The target is an LXG domain-containing protein: MKPNNMASYLPVLTQIIENTDKTGGEMNADFEQLRQAIDQDQVAGLGTETLTTIKATFQKGTDTYTQNLNQLQQASVPVRILGKHKQLVSAYRNYAEACQAMVNAIDPEQQTVDVEAFDTSEHEQENMMEKVTNAAQRIMATVM

The starting antibody Fv, with its heavy and light chains each numbered sequentially, is: VH: EVKLLESGPGLVQPSQTLSLTCTVSGFKLSRYGMSWVRQPPGKGLEWIAAIDNDGDKYYNSALKSRLSINRDTSKSQVFLKMNSLQTEDTAIYFCTRSLLFLPPLYWGPGTMVTVSS VL: DIQMTQSPPSLSASLGDKVTITCQASQDISIFLAWYQQKPGKAPRQLIRYASQLTLGTPSRFSGSGSGRDFSFSISNVASEDIASYYCLQYRSPYTFGAGTKLEIK

Modelled complex:
Amino acid sequence: MKPNNMASYLPVLTQIIENTDKTGGEMNADFEQLRQAIDQDQVAGLGTETLTTIKATFQKGTDTYTQNLNQLQQASVPVRILGKHKQLVSAYRNYAEACQAMVNAIDPEQQTVDVEAFDTSEHEQENMMEKVTNAAQRIMATVM
Amino acid sequence: EVKLLESGPGLVQPSQTLSLTCTVSGFKLSRYGMSWVRQPPGKGLEWIAAIDNDGDKYYNSALKSRLSINRDTSKSQVFLKMNSLQTEDTAIYFCTRSLLFLPPLYWGPGTMVTVSS
Amino acid sequence: DIQMTQSPPSLSASLGDKVTITCQASQDISIFLAWYQQKPGKAPRQLIRYASQLTLGTPSRFSGSGSGRDFSFSISNVASEDIASYYCLQYRSPYTFGAGTKLEIK
Repeated sequence: MKPNNMASYLPVLTQIIENTDKTGGEMNADFEQLRQAIDQDQVAGLGTETLTTIKATFQKGTDTYTQNLNQLQQASVPVRILGKHKQLVSAYRNYAEACQAMVNAIDPEQQTVDVEAFDTSEHEQENMMEKVTNAAQRIMATVM
Repeated sequence: EVKLLESGPGLVQPSQTLSLTCTVSGFKLSRYGMSWVRQPPGKGLEWIAAIDNDGDKYYNSALKSRLSINRDTSKSQVFLKMNSLQTEDTAIYFCTRSLLFLPPLYWGPGTMVTVSS
Repeated sequence: DIQMTQSPPSLSASLGDKVTITCQASQDISIFLAWYQQKPGKAPRQLIRYASQLTLGTPSRFSGSGSGRDFSFSISNVASEDIASYYCLQYRSPYTFGAGTKLEIK
């Protein structure tokens, strides 16, 4: 891929970082509701309609993250930061996959959550978001 | 859902120390940068201090010797101290939030500080 | 520290005009410049970052350009709701605001 100037790359990076933050914020209320129910062993008490809504919220967020990943993969990347951009893409892919694993742990029809899968996904999301943040900061340290 | 609210003493005397608090909700402080920006009446904006998501601190060089920024992430609070107040420190003081390396996007409504004897 | 020289300090326009505000940095700041709007009694609102990228929700009649040390900000088709003060902010190291431009409608 041919390198481009930073002026075309930085807006893409920024839009994805901000969109990731906004999307996470939009899901937070549903996450806290489900997390509390899991911790209190009361998931069935939420009911099928609530669990379906929560799962749909998380799926919408995960679809947004998958779209962000595609945009990162298609970005025109300056040569100076190509290696750092690859690290960002790898971390972001793992983040999006962890988010999909959390969606998959929710079963509204059975009124259950696979708690082990949910907890593993939550931990992996935290780890991968830290790596995404660090990769973005390393890119910025190079160009600022 | 993101909310920032500044609080402070209102009226203080010259030579005293200003203590301001920014109380936040709707996000975890450990993930964001926070700044203080002031505006004297009828005048422009002046950045004062920042603390980034890693806890590293940055100060306006003209004010640095009088400033201290701190945070308590468990209480969702950011603090500003300014020593040796003078009348030219009279201003509205704003708390702001930034995502990583980006410029401030969210601002509190500000709190007025009047330095007068 | 990086100094920002913003001009003009005030500007008077008619509805429908195009107005332009400039900022000059004391050293190279690449594209790390933002523009803010502040209405009386309110907190500033970010309009533009990276010199020319509109922040989400910024009307398209606002535009920015420049790189290095010289930057401009324009409002096309000025409307009554654009009565405000406007500030540039360099954010390369760490933050410096311009002195501001007060826009009035005549």

All structures and outcomes here are computed predictions, with no laboratory measurement behind them.

Light Arg92Lys replaces a CDR-L3 arginine that hydrogen-bonds to the backbone of target Met144. It likely makes the binder neither tighter nor looser than the starting design, which remains the incumbent. Lysine forms the same bond, so either long, basic side chain seems to serve.

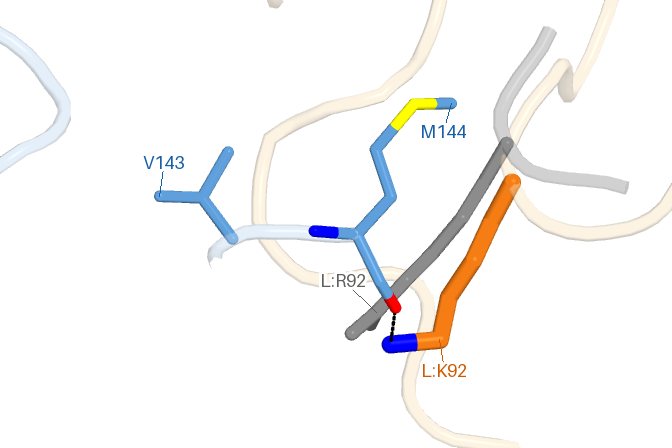
Light Arg92Lys beside target Val143 and Met144, with the old side chain gray, the new one orange and target residues blue. Throughout, dashed lines are the polar contacts of just the one model drawn; a bond that most other predictions lack is treated as absent in the text.

Heavy Phe101Leu/light Arg49His alters a CDR-H3 ring lying against target Ile17 and Met140, and a framework arginine salt-bridged to target Glu18. Carrying both, the binder is expected to attach far less firmly. The variant cannot be placed reliably, so its contacts are unknown. A smaller hydrophobic surface or a lost charge pair could each be responsible.

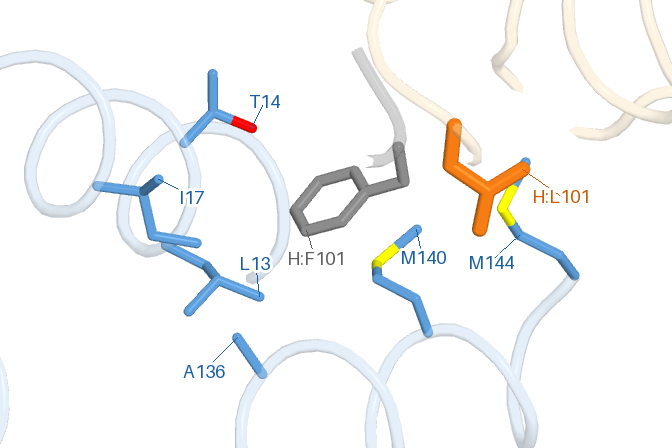
Heavy Phe101Leu, overlaid on the incumbent's pose, near target Ile17 and Met140.

Light Phe32Glu removes a CDR-L1 ring that touches target Leu10, Met140, Val143 and Met144. The variant is modelled as a better binder and becomes the incumbent. Glutamate keeps only the Met144 contact. Heavy Glu1 gains a backbone hydrogen bond with target Gly25, and heavy Phe101 and Leu105 reach target Ala136 and Glu18, respectively. Some contacts lapse, including the bond from heavy Asn53 to target Gln137. Removing the ring may let the heavy chain settle more favorably against the target's helices.

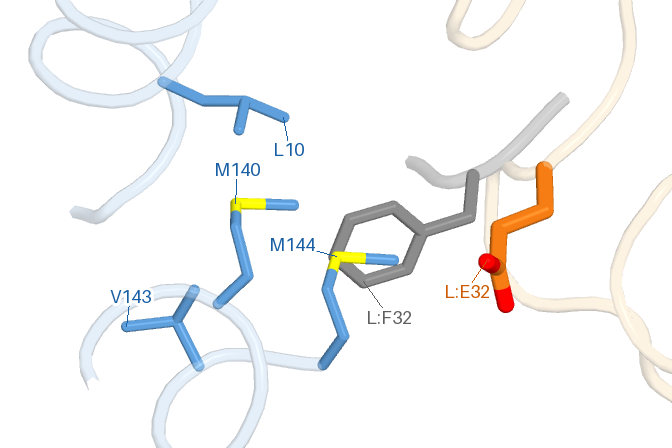
Light Phe32Glu with target Leu10, Met140, Val143 and Met144.

Heavy Leu102Ile/light Ser52Asn changes a CDR-H3 leucine resting on target Thr14 and Glu18, and a CDR-L2 serine with no stable contact. Swapped into the incumbent, the pair impairs predicted binding and is dropped. Isoleucine touches only Glu18, heavy Phe101 loses target Gln137, and the asparagine stays unengaged. Branching nearer the backbone may fit poorly at heavy 102, although neither replacement is tested alone.

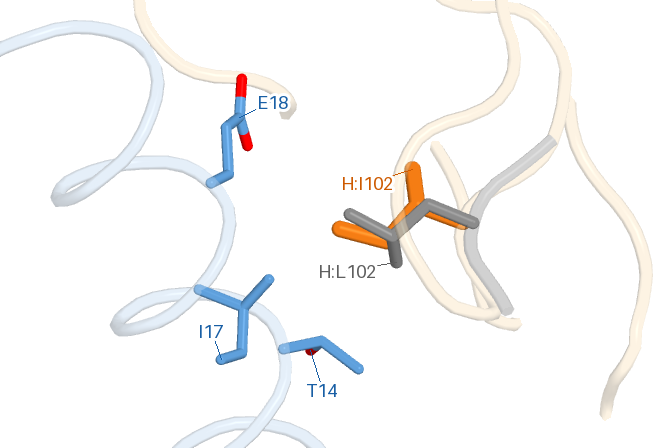
Heavy Leu102Ile with target Thr14, Ile17 and Glu18.

Heavy Tyr106Arg/light Leu56Lys replaces a CDR-H3 tyrosine grazing target Asp21 and Lys22, and a CDR-L2 leucine lying against that lysine. The pair is predicted to leave a much poorer binder, and the incumbent stands. No dependable arrangement emerges to explain this, though added positive charge near target Lys22 could be repulsive.

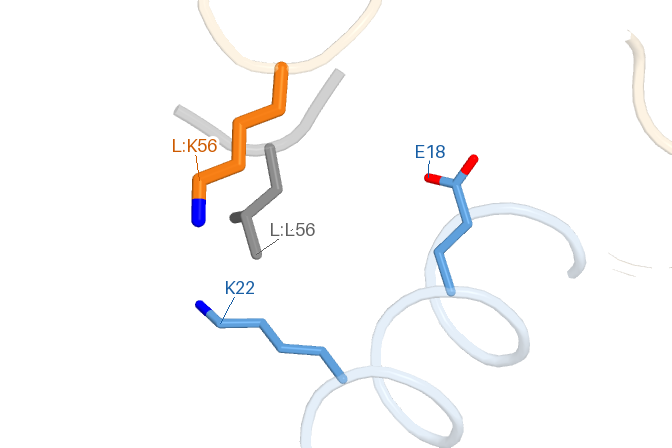
Light Leu56Lys with target Glu18 and Lys22.

Light Ser30Asn/Thr55Pro changes residues that only brush target Met144 and Glu18, respectively. Computed binding moves upward, and both replacements are kept. The asparagine now rests against Met144. The proline remains marginal, but neighboring light Leu56 gains contact with target Glu18 and Asn19, including a backbone hydrogen bond to Glu18. Proline may steady CDR-L2 in a useful shape, but its share cannot be separated from the asparagine's.

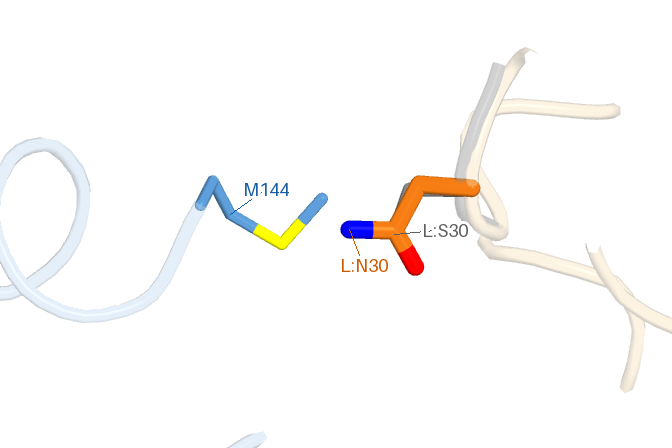
Light Ser30Asn with target Met144.

Heavy Leu102Val/light Asn30Leu shortens the leucine spanning target Thr14 and Glu18 and replaces the asparagine on target Met144. This likely makes the binder far looser than the incumbent, and neither replacement is kept. Valine reaches only Thr14, light Leu30 scarcely meets Met144, and light Leu56 loses its Glu18 bond and its contact with target Asn19. Valine may be too short to bridge a helical turn, though either change could contribute.

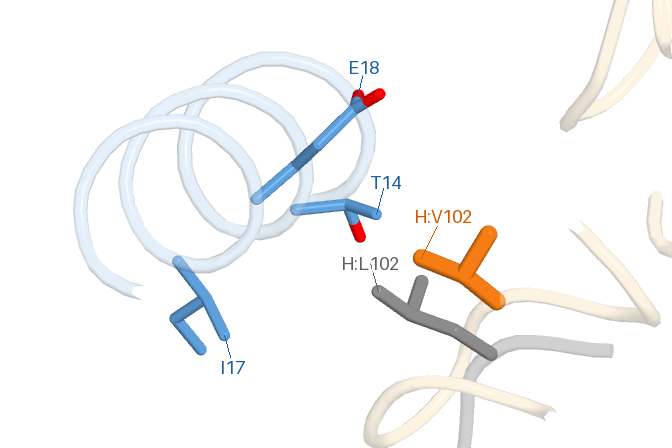
Heavy Leu102Val with target Thr14, Ile17 and Glu18.

Heavy Leu102His replaces the same leucine on target Thr14 and Glu18, this time alone. With histidine, the binder is expected to hold much less firmly, so leucine stays. The ring touches Thr14 and hydrogen-bonds to its backbone but loses Glu18, while light Asn30 parts from target Met144. A new polar bond apparently cannot make up for leucine's nonpolar fit.

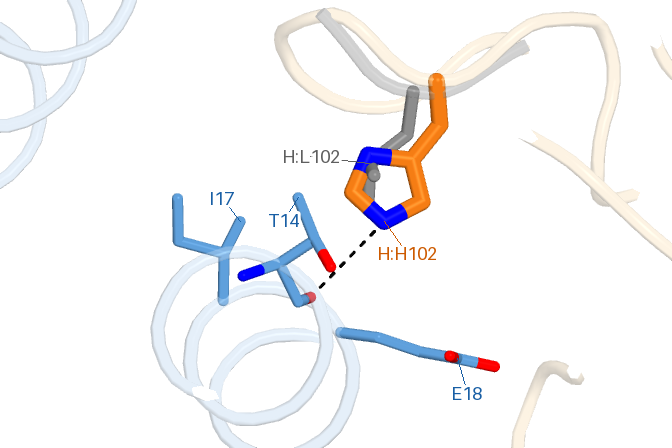
Heavy Leu102His with target Thr14, Ile17 and Glu18.

Heavy Phe101Ile/light Leu56Glu alters the ring now contacting target Leu13, Thr14, Ala136 and Met140, and the leucine on target Glu18 and Asn19. The variant is modelled as a far worse binder and is set aside. Isoleucine retains only Met140, glutamate trades the leucine's contacts for a salt bridge with target Lys22, and heavy Leu100 and Leu102 lose target Ile17 and Glu18, respectively. The broad ring may be needed to span the two helices, although its effect is not isolated.

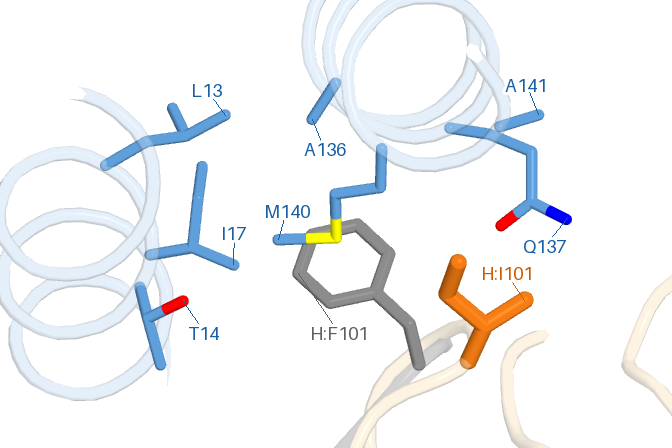
Heavy Phe101Ile with target Leu13, Thr14, Ile17, Ala136 and Met140.

Light Glu32Phe/Ala51Ser restores the original ring where glutamate touches target Met144, and changes an alanine with no lasting contact. In the incumbent, the pair sharply impairs predicted binding and is discarded. Phenylalanine contacts target Leu10, Val143 and Met144, while serine stays unengaged. The binder shifts, separating heavy Glu1, Leu99 and Leu100 from target Gly25, Asp21 and Thr133, respectively. The ring plausibly gains its local contacts at the expense of heavy-chain placement.

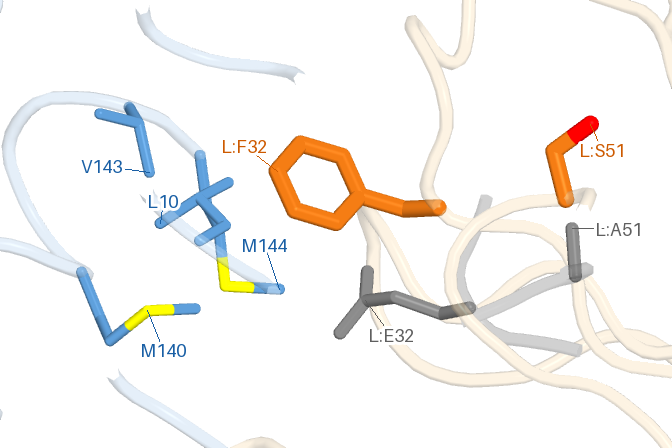
Light Glu32Phe/Ala51Ser with target Leu10, Met140, Val143 and Met144.

Heavy Leu102Phe/light Glu32Tyr puts rings in place of the leucine on target Thr14 and Glu18 and the glutamate on target Met144. It is predicted to leave a much poorer binder, and the incumbent stands. Phenylalanine moves to target Met140, and tyrosine bonds to the Met140 backbone while keeping Met144. Heavy Leu99 and Leu100 both lose target Ile17, suggesting that the added bulk displaces CDR-H3.

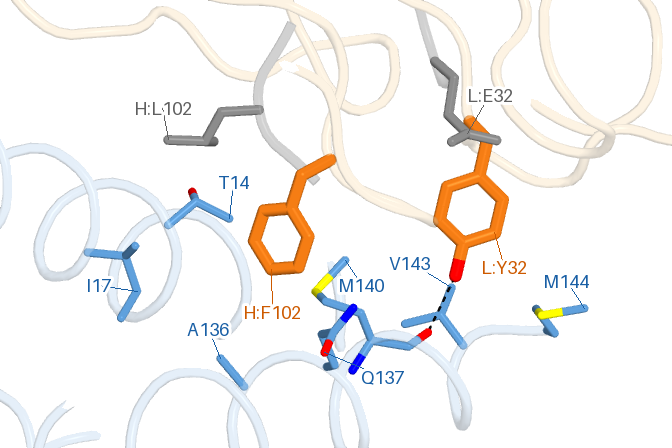
Heavy Leu102Phe/light Glu32Tyr with target Thr14, Ile17, Met140 and Met144.

Light Glu32Tyr/Pro55Ser replaces the glutamate on target Met144 and the proline skimming target Glu18. Computed binding moves steeply downward, and the pair is dropped. Tyrosine keeps Met144 and serine finds no stable partner, while heavy Leu100 loses target Ile17 and light Asn30 loses Met144. A ring at light 32 again seems disruptive, though losing proline's rigidity may also matter.

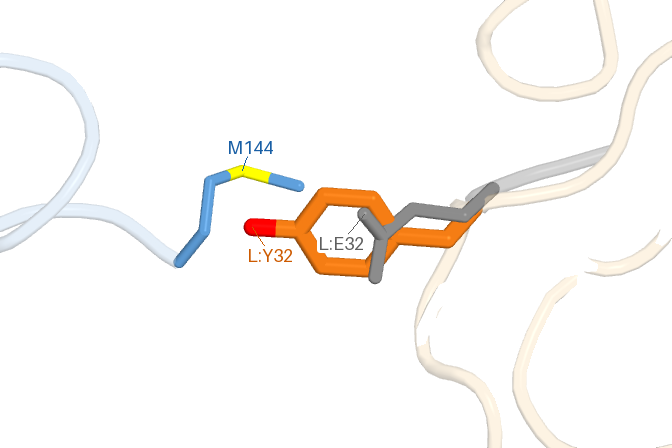
Light Glu32Tyr with target Met144.

Heavy Leu99Val/Pro104Leu changes a CDR-H3 leucine on target Ile17 and Asp21, and a proline in the same loop with no persistent contact. It likely makes the binder tighter, and the variant becomes the incumbent. Valine keeps only Asp21, the new leucine is unengaged, and heavy Phe101 loses target Thr14. These contacts do not explain the gain, which might lie in loop conformation.

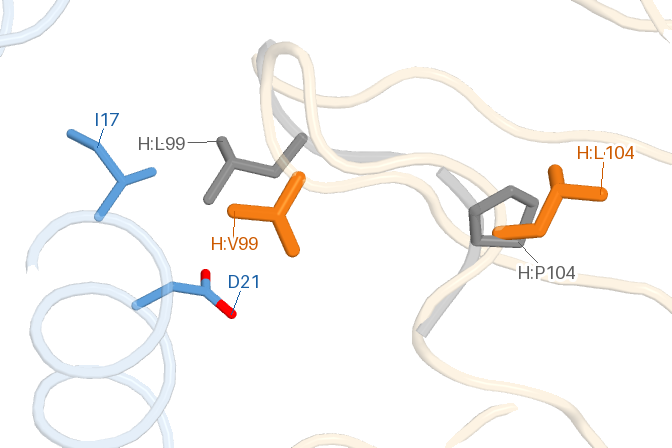
Heavy Leu99Val/Pro104Leu with target Ile17 and Asp21.

Heavy Lys28Arg/light Leu56Arg alters a CDR-H1 lysine salt-bridged to target Glu126 and the leucine on target Glu18 and Asn19. The binder is expected to attach about as firmly, so the incumbent is retained. Heavy Arg28 preserves the bridge, light Arg56 transfers its contact and backbone bond to target Gln15, and light Asn30 loses target Met144. The exchanges appear to balance.

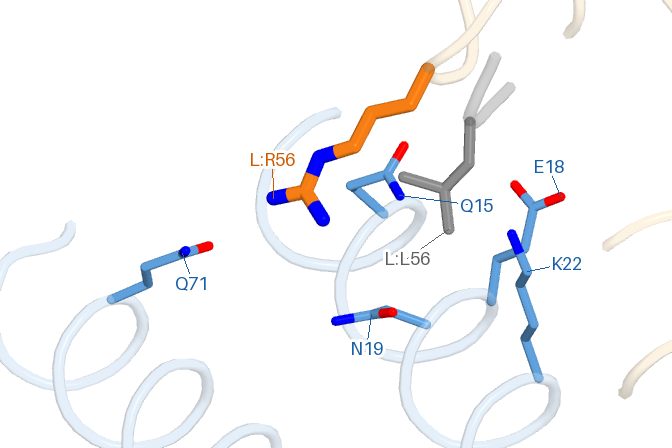
Light Leu56Arg with target Gln15, Glu18, Asn19 and Lys22.

Heavy Arg31Gln/Leu102Phe replaces an arginine grazing target Glu126 and the leucine now seated on target Thr14, Ile17 and Glu18. The variant is modelled as a far worse binder and is not kept. Glutamine makes no stable contact, and phenylalanine loses Ile17. Heavy Phe101 and Leu105 also lose target Leu13 and Glu18, respectively. The ring may crowd its neighbors, though the lost charge could contribute.

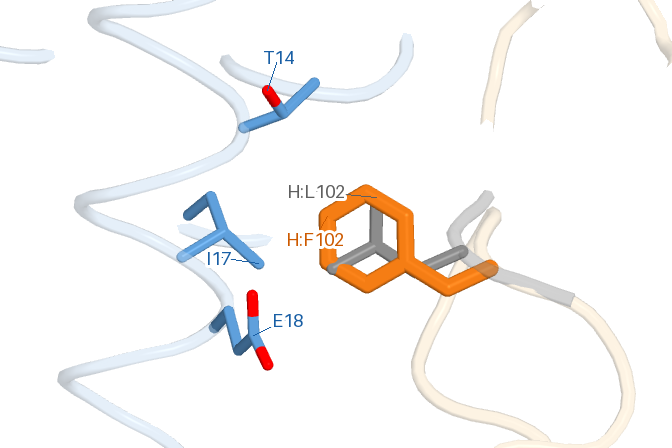
Heavy Leu102Phe with target Thr14, Ile17 and Glu18.

Light Leu54Phe/Leu56Phe enlarges one leucine brushing target Gln15 and another on target Glu18 and Asn19. It is predicted to leave binding essentially unchanged, and the incumbent stays. Light Phe54 remains marginal, while light Phe56 keeps the backbone bond to Glu18 and leans on target Lys22. This edge of the interface seems to have room for larger side chains.

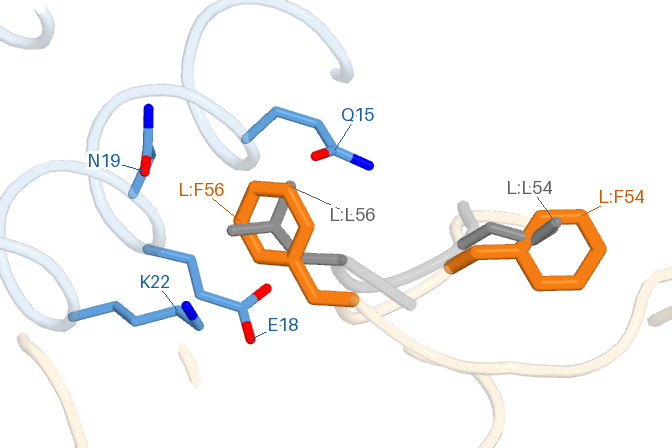
Light Leu54Phe/Leu56Phe with target Gln15, Glu18, Asn19 and Lys22.

Heavy Tyr32Phe removes the hydroxyl from a CDR-H1 tyrosine that both touches and hydrogen-bonds to target Asp21. Computed binding moves neither up nor down appreciably, and tyrosine is retained. The ring still meets Asp21, so the bond appears dispensable, perhaps because heavy Arg97 also pairs with that carboxylate.

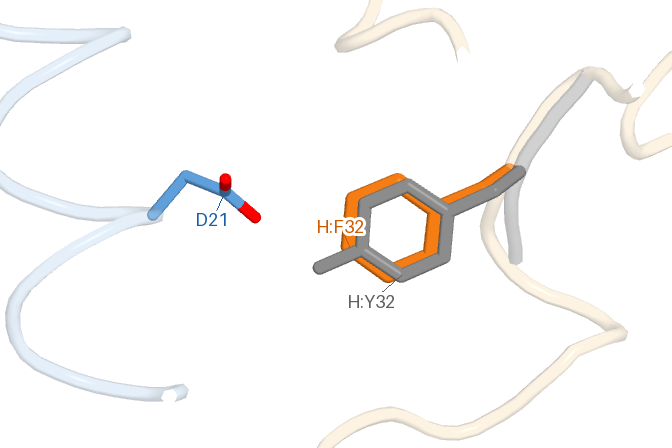
Heavy Tyr32Phe with target Asp21.

The best design carries heavy Leu99Val/Pro104Leu and light Ser30Asn/Phe32Glu/Thr55Pro. Its interface is modelled with confidence, and it is predicted to bind far better than the start. Its sequence is: VH: EVKLLESGPGLVQPSQTLSLTCTVSGFKLSRYGMSWVRQPPGKGLEWIAAIDNDGDKYYNSALKSRLSINRDTSKSQVFLKMNSLQTEDTAIYFCTRSVLFLPLLYWGPGTMVTVSS VL: DIQMTQSPPSLSASLGDKVTITCQASQDINIELAWYQQKPGKAPRQLIRYASQLPLGTPSRFSGSGSGRDFSFSISNVASEDIASYYCLQYRSPYTFGAGTKLEIK

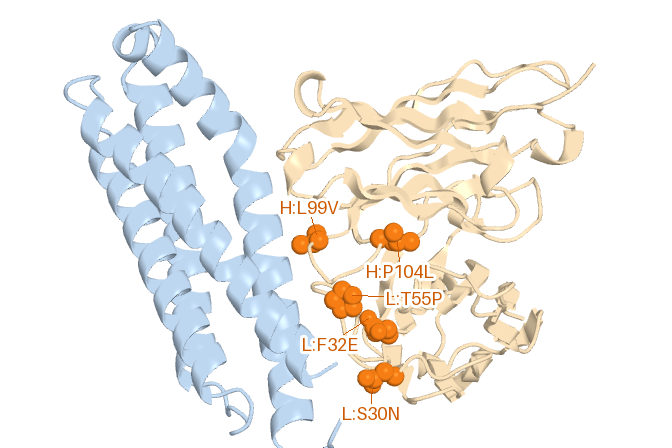
The whole final complex, with the target pale blue, the binder pale orange and side chains that differ from the start as orange spheres.

Against this target, the predictions favor a hydrophobic CDR-H3 laid across the helices bearing target Ile17 and Met140. Heavy Leu100 and the aromatic heavy Phe101 span both, and heavy 102 prefers leucine: every variant with isoleucine, valine, histidine or phenylalanine there fares worse, although only histidine is tested alone. Around this core, basic heavy Arg97, light Arg49 and heavy Lys28 pair with target Asp21, Glu18 and Glu126, respectively.

The predictions also favor glutamate over an aromatic ring at light 32, asparagine and proline together at light 30 and 55, and valine and leucine together at heavy 99 and 104. Heavy 28 and 32 and light 92 tolerate conservative replacements, and light 56 accommodates arginine or phenylalanine in the pairs tested. The changes to avoid are reshaping heavy 102, placing a ring at light 32 and, on evidence from paired replacements only, shrinking heavy Phe101 or giving up light Arg49 or heavy Tyr106. A new hydrogen bond or salt bridge is not expected to compensate for disturbing the fit of CDR-H3.